# Designing a minibinder against shikimate kinase

The target is a bacterial shikimate kinase.

Target sequence: MERSIALTGFMTAGKSSIGPQLAMRLGLAFTDLDEMLVQDEAASIGELFERYGEAGFRERESGLLRAVLDGPVCVLSTGGGIIHSEDNRRRLARASTVVWLDLRFETVRVRLREAGGGTRPLIRQLGPEGLRDLHYRRRPLYASCADLRIDADRAAPGRLARHIAAHLQRDASL

Starting minibinder: DEETADELTAKMLRKFREFKKRMKAKGVGLDEILERFLARQEKENAAAAAASGDDDVADLFEEVMRRFVEFLLEYLA

All structures and binding effects described here are computed predictions, not experimental measurements.

## Trial 1: R17L/E35M/A77E

R17L/E35M/A77E lowers predicted affinity relative to the starting design. Binder R17, on helix 1, forms a salt bridge with target E50, and binder E35, on helix 2, forms one with target R124. Leucine and methionine still pack against the target but cannot pair with charges, which may explain the decline. The binder's terminal residue stays peripheral.

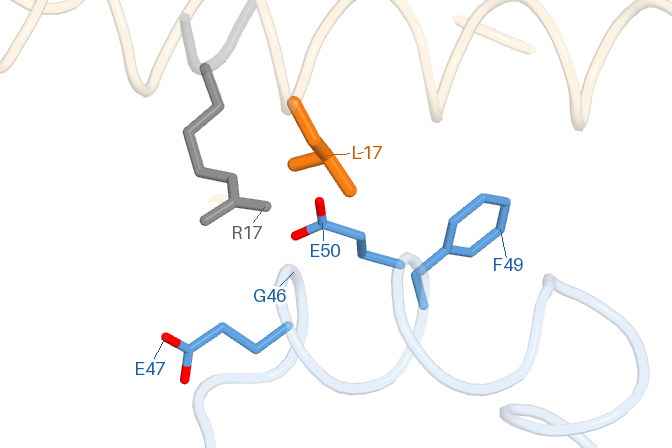
R17L beside target G46, E47 and E50, with the old side chain gray, the new one orange and target residues blue. These views use one predicted model apiece and draw its polar contacts as dashes; the text follows the consensus of the predictions, so the two can differ.

## Trial 2: R17H/D31F/E35L/E74Q

Predicted affinity falls sharply with R17H/D31F/E35L/E74Q, and no reliable complex emerges. The replacements remove the partners of target E50, R124 and R138, along with the aspartate at binder position 31, which hydrogen-bonds to the backbone of target G118. Losing so much polar anchoring at once is a plausible cause.

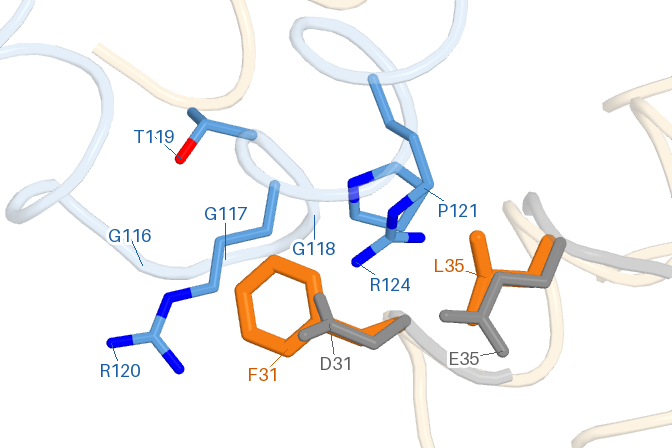
D31F/E35L overlaid on the earlier pose, near target G118, P121 and R124.

## Trial 3: D6Q/L34Y/E70K/Y75F

D6Q/L34Y/E70K/Y75F brings a large fall in predicted affinity. Binder Y34 and F75 touch the same residues as their predecessors. Binder Q6, however, loses the aspartate's hydrogen bond to the backbone of target E54, and K70, on helix 3, turns a salt bridge with target R137 into a meeting of like charges. These two changes are the likelier liabilities.

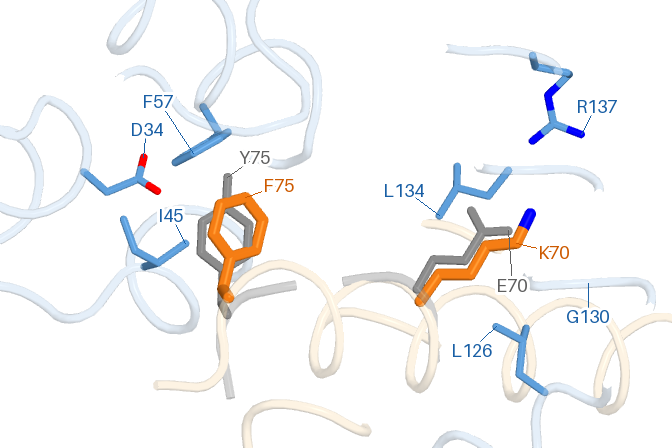
Y75F/E70K with target I45, F57, L126 and R137.

## Trial 4: D6E/L34V/E35R/E42L

With D6E/L34V/E35R/E42L, predicted affinity holds about steady, and the starting design stays in place. Binder E6 finds a backbone hydrogen bond at target A55, and the smaller V34 still meets target P121 and L122. The salt bridge to target R124 and the hydrogen bond to target Q125 both disappear, suggesting that neither is essential.

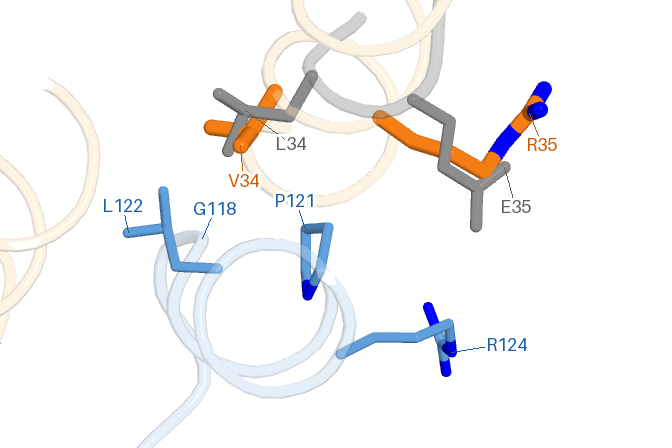
L34V/E35R near target P121, L122 and R124.

## Trial 5: K43R/E74D/A77Q

K43R/E74D/A77Q leaves predicted affinity essentially unchanged and is not retained. Binder positions 43 and 77 have little to do with the target before or after. The shorter D74 lies against target G80 instead of M11 and keeps the salt bridge to target R138, so either acid seems to serve.

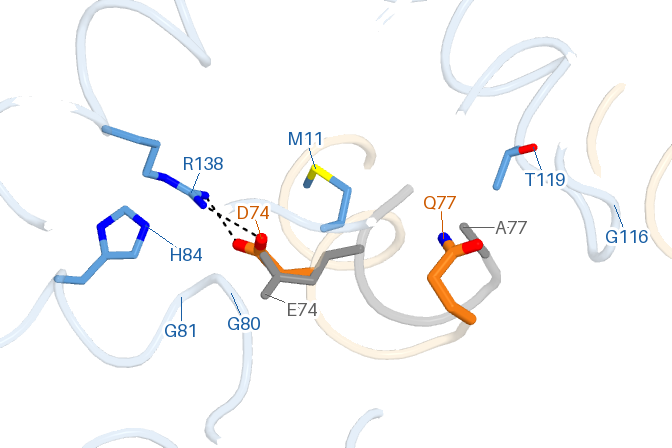
E74D/A77Q near target M11, G80, T119 and R138.

## Trial 6: D6N/V69H/E70Q/E74R

Predicted affinity drops steeply with D6N/V69H/E70Q/E74R, leaving the binding mode uncertain. Binder helix 3 gives up the acids that pair with target R137 and R138. It also puts a polar histidine where valine rests on target L122, Q125 and L126. Both charge matching and nonpolar packing probably suffer.

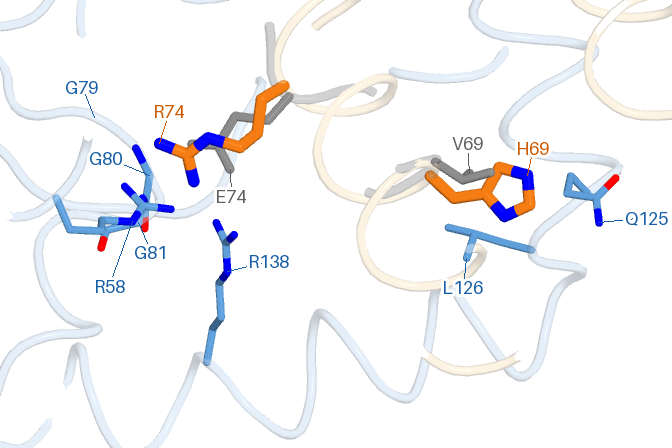
E74R/V69H superimposed on the earlier pose, with target Q125, L126 and R138.

## Trial 7: L13M/L30S/L73K/L76M

L13M/L30S/L73K/L76M causes a large fall in predicted affinity, with no dependable placement of the binder. Binder L73 normally nestles among target M11, L112, T119 and L122, where burying a lysine's charge should be costly. Serine at binder position 30 also offers less surface to target G117 and G118. The methionines cannot be judged separately.

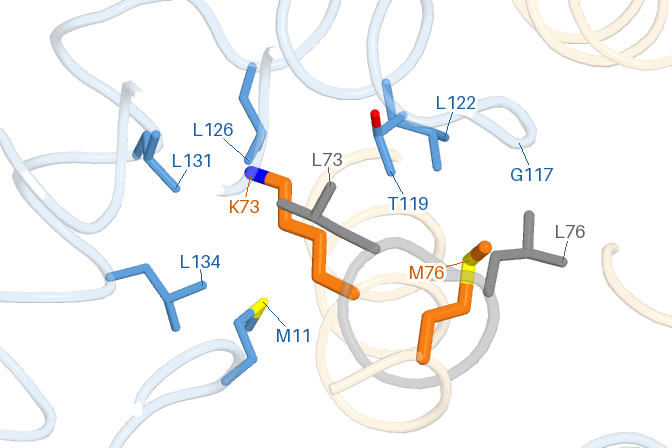
L73K/L76M laid over the earlier pose, near target M11, G117, T119 and L122.

## Trial 8: R14K/L38R/R67A/L73F

Predicted affinity falls heavily with R14K/L38R/R67A/L73F, and the complex is poorly defined. Phenylalanine keeps binder position 73 nonpolar but may be too bulky for its pocket. Binder R38 introduces a charge where leucine covers target P121 and Q125, and A67 cannot form the salt bridge to target E54. Any of these could contribute.

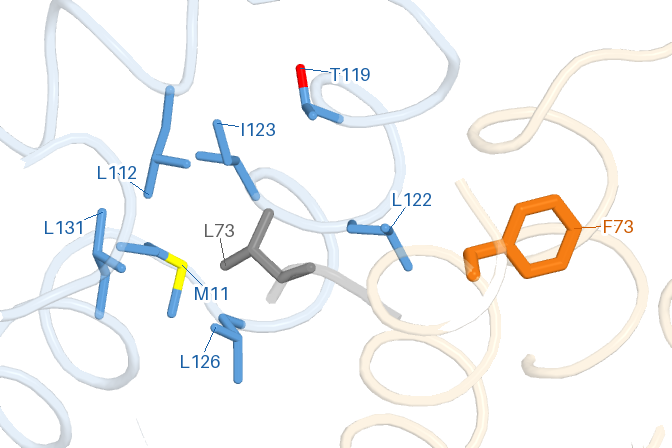
L73F overlaid on the earlier pose, among target M11, L112, T119 and L122.

## Trial 9: L13M/E74D/Y75H

L13M/E74D/Y75H raises predicted affinity and becomes the best design so far. Binder L13 packs only on target F49, whereas the longer, flexible methionine also reaches G46 and E50. Binder H75 preserves the tyrosine's ring packing on target I45 and F57 and adds a hydrogen bond to target D34. Binder D74 keeps the pairing with target R138, and the unchanged R17 gains a salt bridge to target E47.

Since E74D also appears in the neutral trial 5, the methionine and histidine are the more likely sources of the gain, though neither is tested alone.

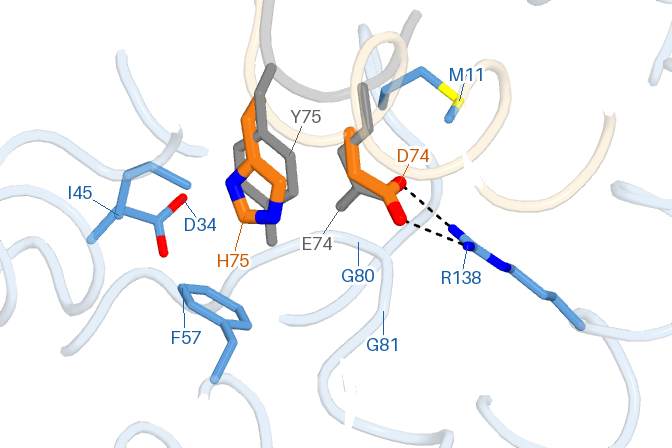
E74D/Y75H with target D34, I45, F57, G80 and R138.

## Trial 10: A10L/R17Y/E42S

Against this new best design, A10L/R17Y/E42S lowers predicted affinity. Binder L10 adds packing on target E50 and G53, but nearby D6 loses its hold on target G53 and E54, perhaps displaced by the added bulk. Binder Y17 retains only the contact with target G46, giving up both packing on E47 and the arginine's salt bridges. Binder position 42 only grazes the target either way.

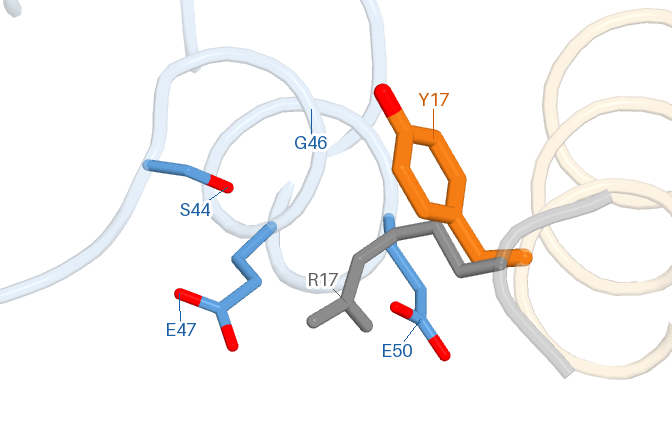
R17Y beside target G46, E47 and E50.

## Trial 11: E35S/R66K/R67K/L76F

Predicted affinity falls with E35S/R66K/R67K/L76F. Binder S35 loses most of the glutamate's packing on target P121, while K66 and F76 make only glancing contacts. Binder K67 actually gains a salt bridge to target E54, so the contacts offer no clear explanation.

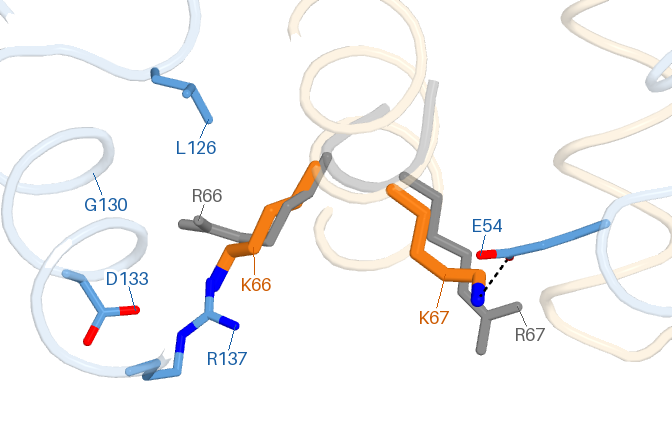
R66K/R67K near target E54, L126 and R137.

## Trial 12: D6A/L34I/D74R

D6A/L34I/D74R sends predicted affinity down sharply. Binder I34 keeps the leucine's contacts, but A6 loses the hydrogen bonds to the backbone of target E54 and A55. Binder R74 abandons target R138 for salt bridges with target D34 and E61, coming close to the like-charged R58. Binder M13 also slips off target G46 and F49. The new ion pairs apparently cannot repay these losses.

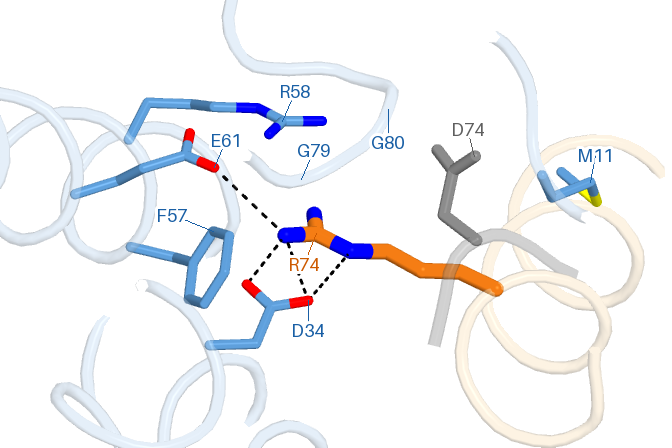
D74R among target D34, F57, R58 and E61.

## Trial 13: M13K/V69I/E70R

M13K/V69I/E70R produces a steep fall in predicted affinity, and the binder finds no convincing pose. Binder V69I is chemically mild, but K13 places a charge where methionine covers target F49. Binder R70 brings a positive charge toward target R137, as lysine does in trial 3. Either charge may be unwelcome.

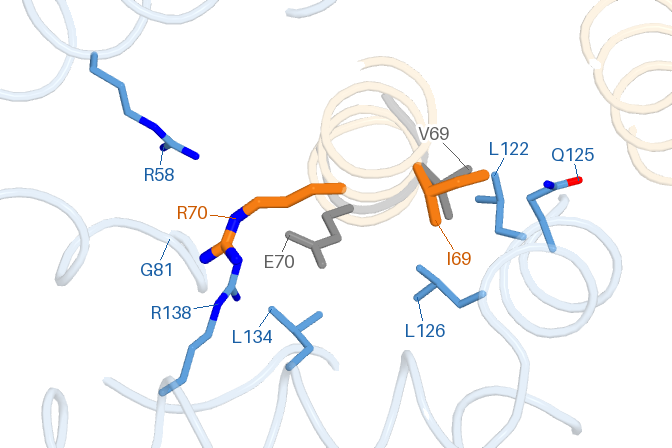
V69I/E70R superimposed on the earlier pose, with target L122, Q125, L126 and L134.

## Trial 14: M13H/R17K/R66K/E70R

Predicted affinity also falls greatly with M13H/R17K/R66K/E70R, again without a trustworthy complex. The two lysines conserve charge, whereas binder H13 is more polar and less pliable than the methionine lying across target G46, F49 and E50. Because this variant, like the previous one, both alters M13 and carries E70R, their effects remain entangled.

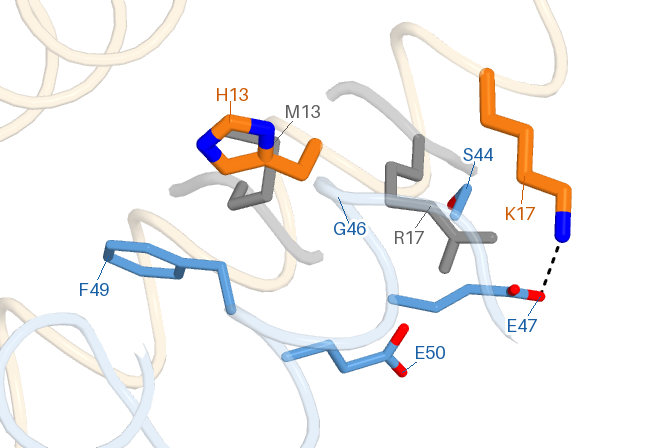
R17K/M13H near target G46, E47, F49 and E50.

## Trial 15: R14K/R17L/E42N/E70I

Predicted affinity rises with R14K/R17L/E42N/E70I, and these replacements join those of trial 9 in the best design so far. Binder I70 gives up the salt bridge to target R137 but keeps the packing on L126 and L134, nonpolar neighbors that should suit isoleucine better than glutamate. Binder N42 hydrogen-bonds to target Q125, which the glutamate only brushes in the preceding best design. Binder K14 still rests on target E50, and L17 lies against target G46 and E47 without the arginine's salt bridges.

R17L also belongs to the unfavorable trial 1, so its worth may depend on the accompanying residues. No single replacement can be credited.

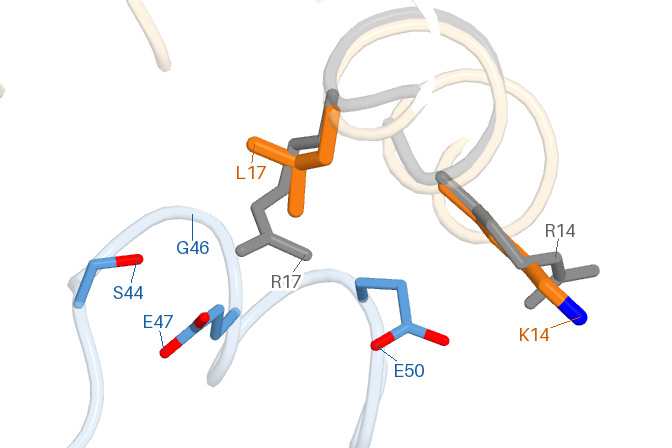
R17L/R14K beside target G46, E47 and E50.

## Trial 16: D6V/L17H/F71Y/L72F

D6V/L17H/F71Y/L72F lowers predicted affinity by a large margin. Binder Y71 gains hydrogen bonds to the backbone of target I45 and G46 but loses the phenylalanine's packing on F57. Binder F72 meets target L122 as leucine does. On helix 1, V6 cannot make the aspartate's hydrogen bonds, and both H17 and the unchanged M13 lose target G46. A poorer seating of this helix may outweigh the new bonds.

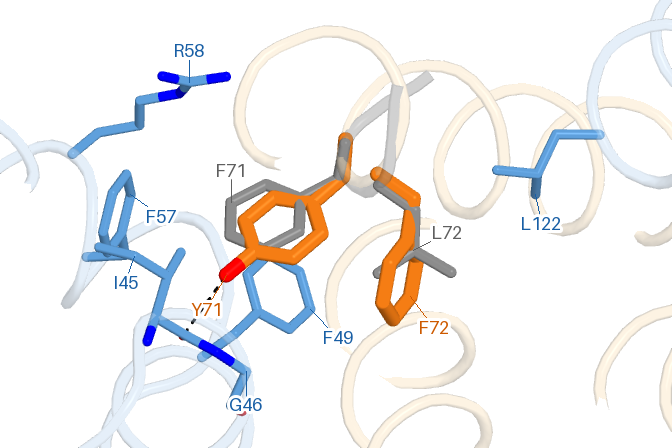
F71Y/L72F with target I45, G46, F49, F57 and L122.

## The resulting design

The best design overall comes from trial 15 and carries L13M/R14K/R17L/E42N/E70I/E74D/Y75H. Its predicted affinity is far above that of the starting design, and its interface is modelled with confidence.

Final sequence: DEETADELTAKMMKKFLEFKKRMKAKGVGLDEILERFLARQNKENAAAAAASGDDDVADLFEEVMRRFVIFLLDHLA

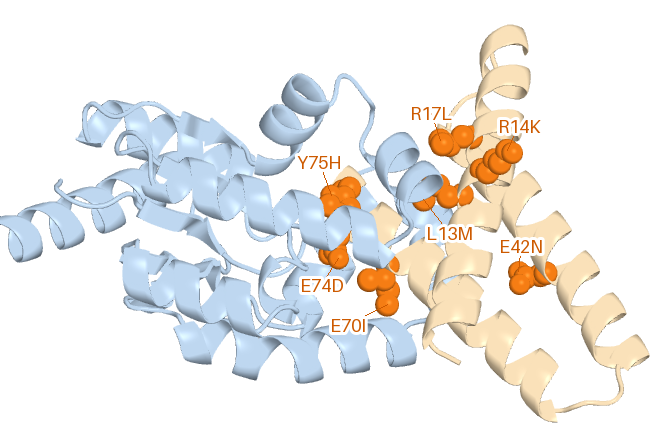
The whole final complex, with the target pale blue, the binder pale orange and side chains that differ from the start as orange spheres.

## What this target wants from a binder

The predictions favor a largely nonpolar interface centered on binder helix 3, though the grouped replacements make each preference an inference. Binder L73 fills the pocket at target M11, T119 and L122, while V69, I70 and L72 cover the patch around target L122, Q125, L126 and L134. Binder F71 and H75 supply rings for target I45 and F57. On the other helices, binder M13 lies across target F49, and the aliphatic L30, L34 and L38 follow the target from G117 to Q125.

The favored polar contacts are specific: an acid at binder position 74 for target R138, an acid at position 6 for the backbone of target E54 and A55, and hydrogen bonds from binder D31, N42 and H75 to target G118, Q125 and D34, respectively. Salt bridges from binder positions 17, 35 and 70 appear dispensable.

The predictions argue against designs with a positive charge at binder position 13, 38, 70, 73 or 74, an aromatic ring at 73, or no acid at 6. Extra salt bridges or hydrogen bonds are not enough to raise predicted affinity when established packing is lost alongside them.